Researcher: The target is a transcription elongation factor from Candidatus Marsarchaeota, possibly just one domain of it: MGWIIGMGGRRRKRKIVLKTKRTPPKVFRCPICEGFPLRLDVEKDGAVTAKCAYCGLTKSFSVAAGSEPIDAYYALLSMLGGENLG

The starting binder is a nanobody: DVQLVESGGGLVHPGGSLRLSCAASGRTDSIDIMGWFRQAPGKDREFVAAILFKKGDPYYADSVQGRFTISRDNDKNSVYLQMNSLKPEDTAVYYCAAIVIILRGNSARLTYYWGRGTQVTVSS

Predicted starting complex, target first:
């Protein structure tokens, strides 16, 4: 089965698009290792703890009080180097 | 697009060492994360190590922590994986990955790029 020789040999890229306004996901994959699920503990006051058991990602940060998990995930991506391109 | 080319694989005895290299070309200025995944025959792809390309923070799977070291050279758009104390369980095709993160208003896009892989075989 030459078709199944490896993920890199058949698919060169994969895109994941997330939005915060529609039916946003409540469970996420780790952007570092693709491990599932990424733990995002978002408290009422906006305190966030992000942890991935598979690669050791651990970040603590704050978002606006009452923020949804998708908003915390977005903030995490910004901390990892994501650039806002308008 | 981003193209990734791995090198440095080979055959080594248990306890030996290898150094993998991955060079990125194309639209490399937007790369946020680079790293390594591996796939052994009959198994799913698994994470090995990654590094925040601009900040340098490394991350490792538990199975390689303390034995493997990821590093980067931003001038050459390259990452390296120093693999020490190799075990037969490390035998796999090792794939380089690059991740581009784009934030746009209330949305995010993650694009994952993959190389063709390089074989690492650890055998007596």
């Amino acid at each position: 089965m030459g078709w199944i020789i490896g993920m890199g040999g058949r698919r060169r890229k994969r895109k994941i698009v997330l939005k915060t306004k529609r039916t946003p996901p409540k469970v996420f994959r780790c952007p570092i290792c693709e491990g599932f699920p990424l733990r995002l503990d978002v408290e009422k006051d906006g305190a966030v703890t992000a942890k991935c058991a598979y690669c050791g990602l651990t970040k603590s940060f704050s978002v606006a009080a009452g923020s949804e998990p998708i908003d915390a995930y977005y903030a995490l991506l910004s901390m990892l180097g994501g650039e806002n391109l308008g | 697009d981003v193209q990734l080319v791995e090198s440095g694989g080979g055959l080594v005895h248990p306890g030996g060492s290898l150094r993998l290299s991955c060079a990125a070309s194309g639209r490399t200025d937007s790369i946020d994360i680079m790293g390594w995944f591996r796939q052994a025959p009959g198994k799913d792809r698994e994470f090995v190590a990654a590094i925040l390309f601009k900040k340098g923070d490394p991350y490792y799977a538990d199975s390689v922590q303390g034995r493997f070291t990821i590093s980067r050279d931003n001038d050459k758009n390259s990452v390296y994986l120093q693999m020490n104390s190799l075990k037969p369980e490390d035998t796999a095709v090792y794939y380089c990955a690059a991740i581009v993160i784009i934030l746009r208003g209330n949305s995010a896009r993650l694009t994952y790029y993959w190389g063709r892989g390089t074989q690492v075989t650890v055998s007596s």

How does it sit?

Modeller: The structures here are computed, so every effect on binding is a prediction. Numbering runs sequentially along each chain, with no antibody scheme. The binder's CDR3 lies against the target helix bearing Y74, L77 and S78, and pairs backbone to backbone with the target's N-terminal stretch, including R14, I16 and L18. The target's P31–E34 loop meets CDR3, I33 of CDR1, and framework residues F37 and F47. From CDR2, L52 touches target L80, Y59 covers target I32 and L57, and D57 forms a salt bridge with target K59.

Researcher: Taking that design as the reference, what does A108→L do in CDR3?

Modeller: It is predicted to weaken binding. Alanine's backbone hydrogen-bonds to that of target L18. Leucine trades this for side-chain contact with target L18, Y74 and L77. Binder D32 gains a hydrogen bond to target N84, but binder residues 101–103 lose contacts with target G82 and L85. The bulkier side chain may unsettle the loop.

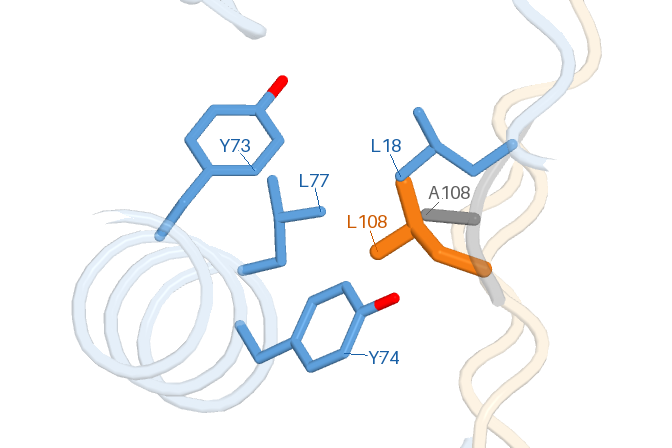
A108→L near target L18, Y74 and L77, with the old side chain gray, the new one orange and target residues blue. In every panel, a dashed line is a polar contact in that particular model; the description keeps to bonds found in a majority of the models.

Researcher: And N106→G, in the same loop?

Modeller: Predicted affinity is essentially unchanged, so the reference stays. Asparagine is hydrogen-bonded to target T20, while glycine's backbone bonds to target Y74 instead. The binder repositions and loses contacts with target G82 and L85. The flexible loop seems to find a comparable arrangement.

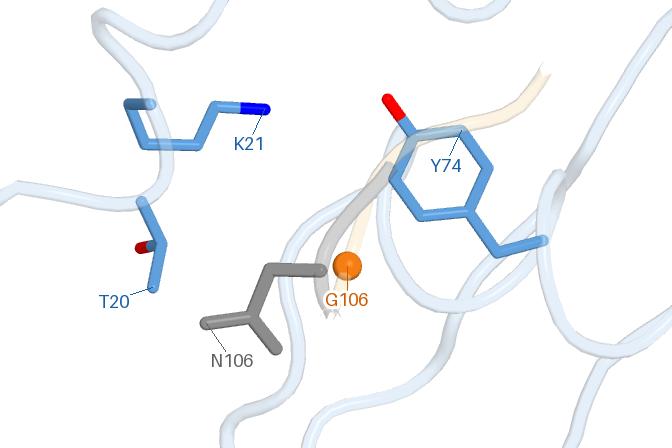
N106→G with target T20, K21 and Y74.

Researcher: What about Y112→D, toward the end of CDR3?

Modeller: This is expected to be a much weaker binder. Tyrosine pairs its backbone with target R14, hydrogen-bonds to the backbone of target P31 and rests against target E34. With aspartate, no reliable binding arrangement emerges. It is probably too short to reach P31, and it would bring a negative charge toward E34.

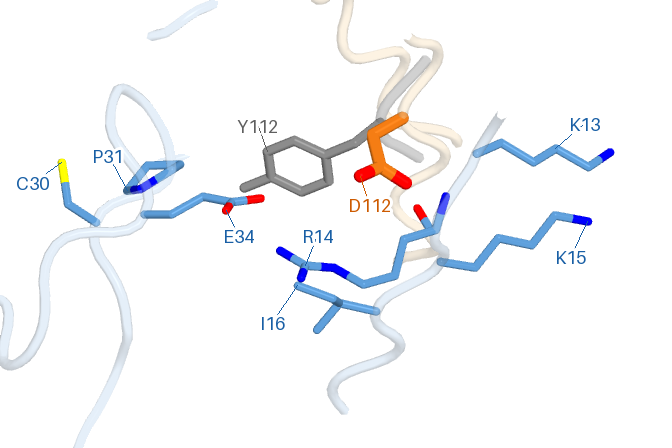
Y112→D laid onto the earlier design's pose, with target R14, P31 and E34.

Researcher: How does L103→Y fare in CDR3?

Modeller: Predicted affinity decreases sharply. Leucine nestles against Y74, L77 and S78 of the target helix, and its backbone pairs with target E83 and L85. The tyrosine variant cannot be placed with confidence. A larger, rigid ring with a polar tip may not fit where the branched leucine does.

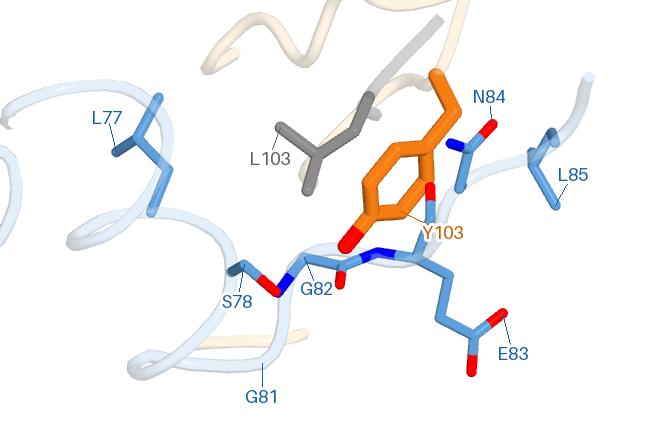
L103→Y laid onto the earlier design's pose, with target L77, S78, E83 and L85.

Researcher: What happens with G105→P, two residues along?

Modeller: The substitution is predicted to strengthen binding, and this becomes the reference. Glycine's backbone hydrogen-bonds to target Y74. Proline only grazes target T20 and Y74, but its binder neighbours R104 and S107 now bond to Y74 through their backbones. Proline restricts backbone rotation, so it may hold the loop in a shape that suits this surface.

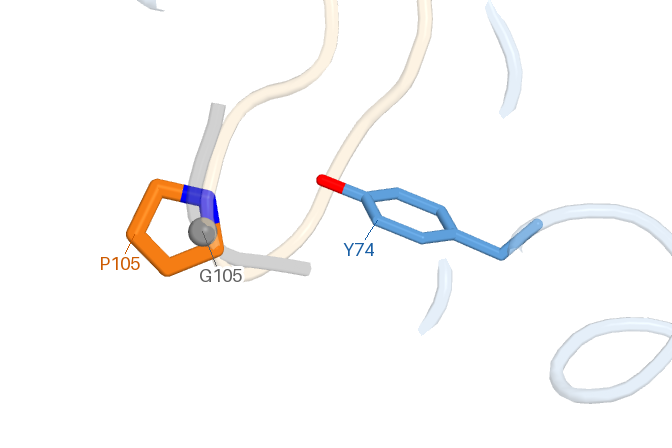
G105→P beside target Y74.

Researcher: With proline in place, what does R104→K do next door?

Modeller: Predicted affinity hardly moves, and arginine stays. Its backbone bond to target Y74 gives way to lysine's contact with target L85. Binder L103 also loses Y74, and binder N106 loses contacts at target T20 and K21. Both side chains are long and positive, and these peripheral changes apparently matter little overall.

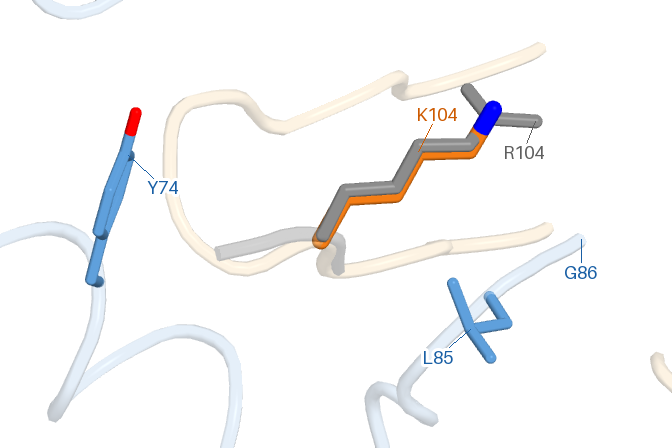
R104→K with target Y74 and L85.

Researcher: And Y112→F in CDR3?

Modeller: The variant is expected to be a weaker binder. Phenylalanine keeps the backbone pairing with target R14 and the contact with E34. Lacking the hydroxyl, it loses the hydrogen bond to target P31, and the contact with target I16 goes too. That suggests tyrosine's polar tip contributes something the ring alone cannot.

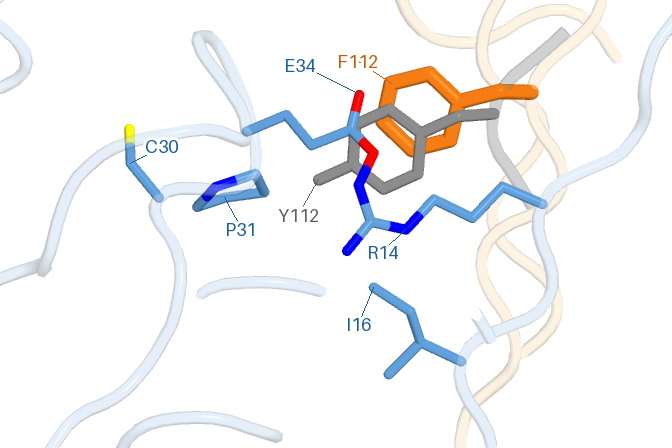
Y112→F with target R14, I16, P31 and E34.

Researcher: What comes of I101→V, earlier in that loop?

Modeller: It is predicted to weaken binding greatly. Isoleucine lies against target L77 and G82, whereas the valine variant has no dependable placement. Valine is just one carbon smaller, so close hydrophobic filling may be important here, though the contacts alone do not explain so large an effect.

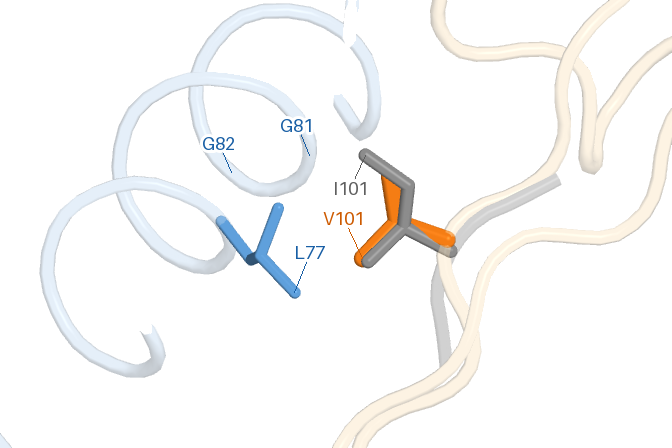
I101→V with target L77, G81 and G82.

Researcher: How about Y112→S?

Modeller: Predicted affinity decreases steeply, and the complex is too uncertain to read contacts from. Serine has a hydroxyl, but on a very short side chain. It presumably can neither reach the backbone of target P31 nor replace the ring's contacts with target I16 and E34.

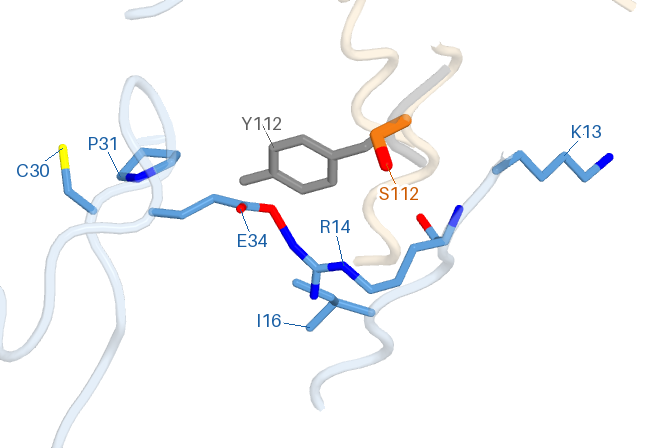
Y112→S laid onto the earlier design's pose, with target I16, P31 and E34.

Researcher: And Y112→R?

Modeller: Predicted affinity increases, and arginine joins proline in the reference. Like tyrosine, it hydrogen-bonds to the backbone of target P31 and lies against E34, but it adds a salt bridge to that glutamate. The binder settles differently, giving up this residue's contacts with target R14 and I16, the salt bridge from binder D1 to target K13, and backbone bonds from binder R104 and N106. The variants together suggest that this site suits a long hydrogen-bond donor, ideally a positive one.

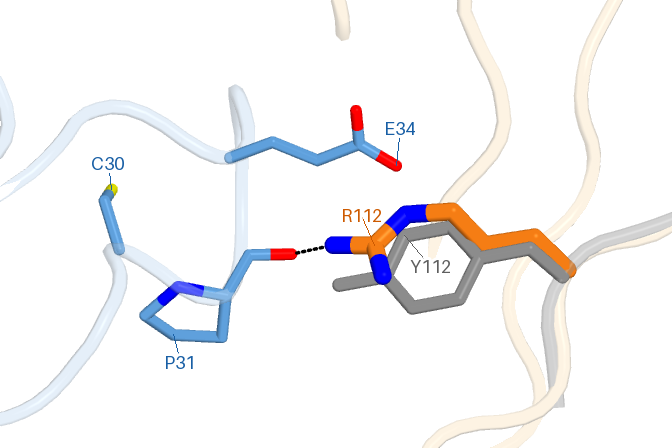
Y112→R with target C30, P31 and E34, the old binder laid onto the new pose.

Researcher: What does I99→L do at the base of CDR3?

Modeller: It is expected to make a stronger binder, and it is carried forward with the proline and arginine. Isoleucine only brushes target P31 and I32, while leucine sits firmly against P31. Binder L110 also gains contact with target L77, and the backbone of binder N106 bonds to target Y74. Leucine is the same size but branches farther from the backbone, which may bring its methyl groups closer to the proline ring.

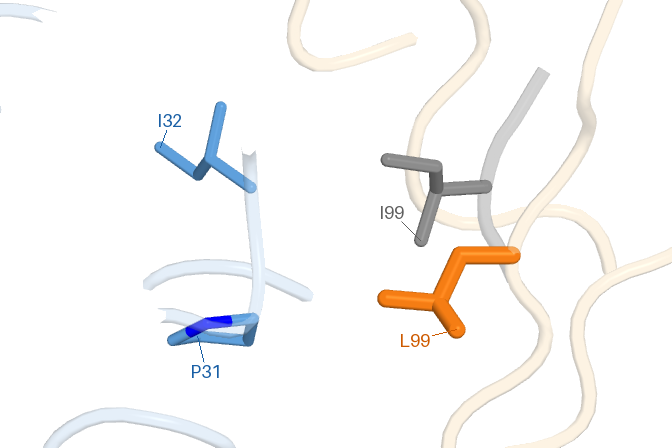
I99→L with target P31 and I32.

Researcher: Over in CDR2, what about K54→H?

Modeller: No real change in binding is predicted, so lysine stays. In the current reference it merely skims target G81, and histidine makes similarly faint contact with target N84. This position at the rim seems to contribute little with either side chain.

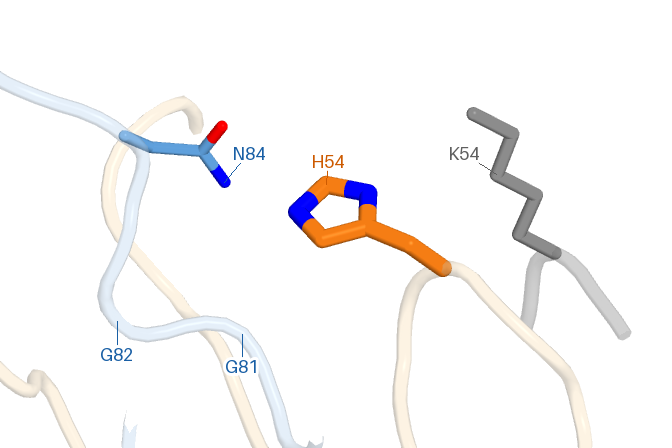
K54→H with target G81, G82 and N84.

Researcher: And Y59→F, on the same side of the binder?

Modeller: This is expected to be a far weaker binder. Tyrosine covers target I32, G56 and L57, but the binder moves and phenylalanine ends up against target A75. Binder K55 loses its hydrogen bond to the backbone of target M79, and binder D57 loses its salt bridge to target K59. The hydroxyl may help position the ring, though no specific hydrogen bond accounts for the effect.

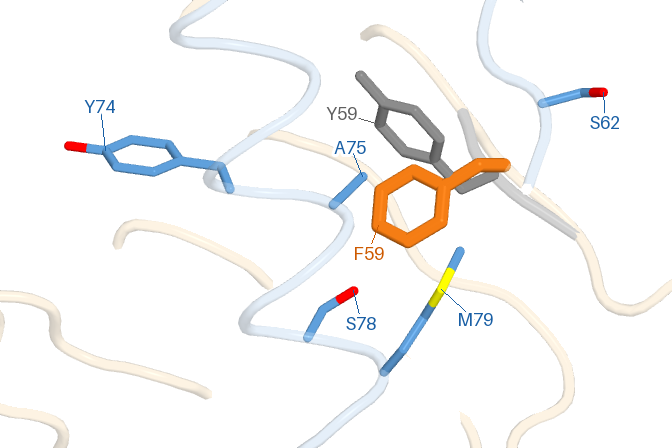
Y59→F with target Y74, A75, S78 and M79, the old binder laid onto the new pose.

Researcher: What does reversing a CDR2 charge with K55→D do?

Modeller: Predicted affinity stays about level, and the reference stands. Lysine's hydrogen bond to the backbone of target M79 disappears, and aspartate only just reaches target K59. Binder L52 gains contact with target I32. That may compensate, or the lysine's bond may be worth little.

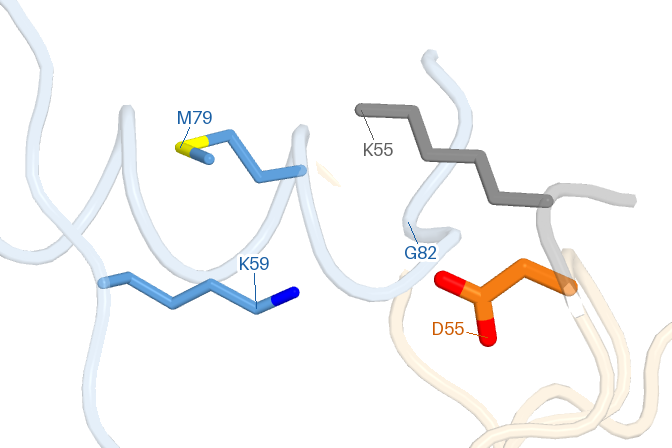
K55→D with target K59, M79 and G82.

Researcher: Back in CDR3, how does S107→Y fare?

Modeller: It is expected to bind about as well as the reference and is not kept. Serine makes glancing contact with target Y74, while tyrosine reaches target I4 as the binder shifts. The backbone bond to Y74 passes from binder N106 to R104, and binder A108 loses touch with Y74. The added ring seems to exchange contacts without a net gain.

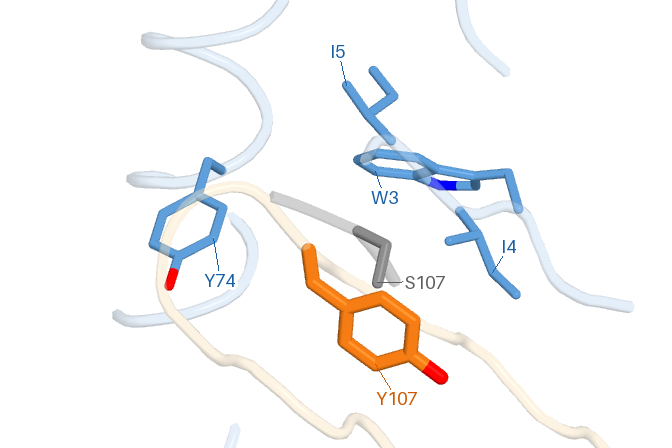
S107→Y with target W3, I4, I5 and Y74.

Researcher: And A108→V, beside it?

Modeller: Binding is predicted to be much the same, so alanine remains. Alanine now touches target Y74. Valine does too, adding contact with target L77 and backbone pairing with target L18. Neighbouring hydrogen bonds rearrange, and binder Y59 loses target G56. There may be room for valine but not leucine, although the leucine trial used an earlier reference.

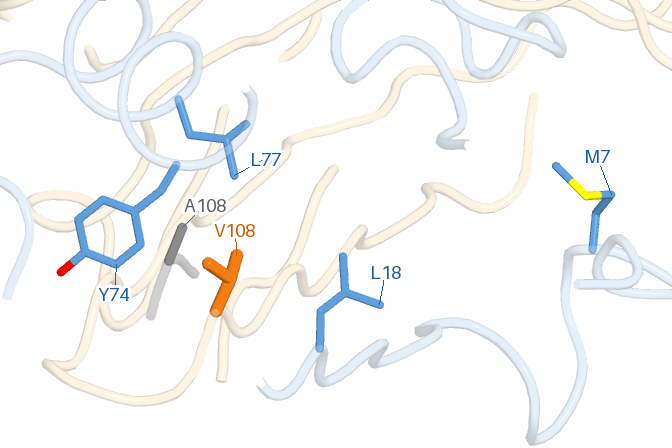
A108→V with target L18, Y74 and L77.

Researcher: What about K55→T in CDR2?

Modeller: Predicted affinity is about unchanged, and lysine is retained. Threonine makes no lasting contact with the target, so the bond to target M79 is lost, along with the salt bridge from binder D57 to target K59. As with aspartate, this suggests that the lysine's hydrogen bond is dispensable.

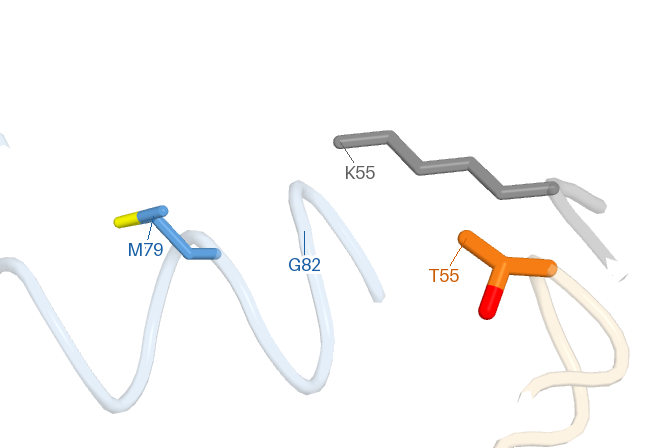
K55→T with target M79 and G82.

Researcher: Which design is best overall?

Modeller: The one carrying I99→L + G105→P + Y112→R. It has a confidently modelled interface and is expected to be a much stronger binder than the start.

Its sequence is: DVQLVESGGGLVHPGGSLRLSCAASGRTDSIDIMGWFRQAPGKDREFVAAILFKKGDPYYADSVQGRFTISRDNDKNSVYLQMNSLKPEDTAVYYCAALVIILRPNSARLTRYWGRGTQVTVSS

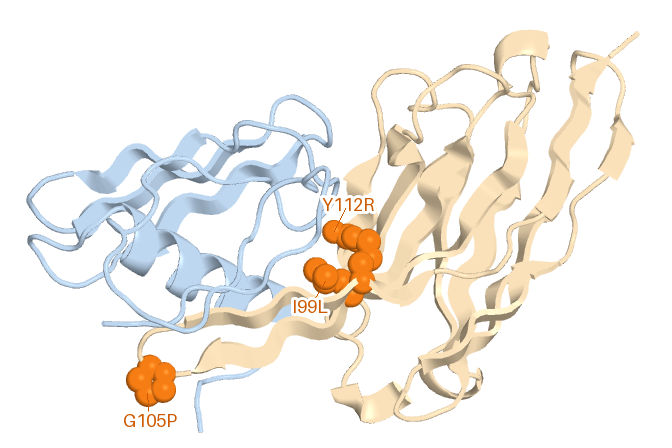
The final complex, with the target pale blue, the binder pale orange and side chains that differ from the start as orange spheres.

Researcher: So what does this target want from a binder?

Modeller: The predictions favor well-fitted aliphatic side chains: leucine at binder position 99 against target P31, and isoleucine at 101 and leucine at 103 against the helix around target L77. At 112 they favor arginine, which reaches both the P31 backbone and the charge of E34. They also favor proline at 105, probably to shape CDR3, and tyrosine at 59 over target I32 and L57. Binder I33, F37, F47, L52 and L110 supply further hydrophobic contact, though no trial varies them.

Binder positions 54, 55, 104, 106 and 107 tolerate the substitutions tried, with no predicted gain. The predictions argue against shortening 101, putting an aromatic ring at 103, enlarging 108 to leucine, or removing the hydroxyl at 59. At 112, they disfavor side chains that are short, acidic or unable to donate a hydrogen bond.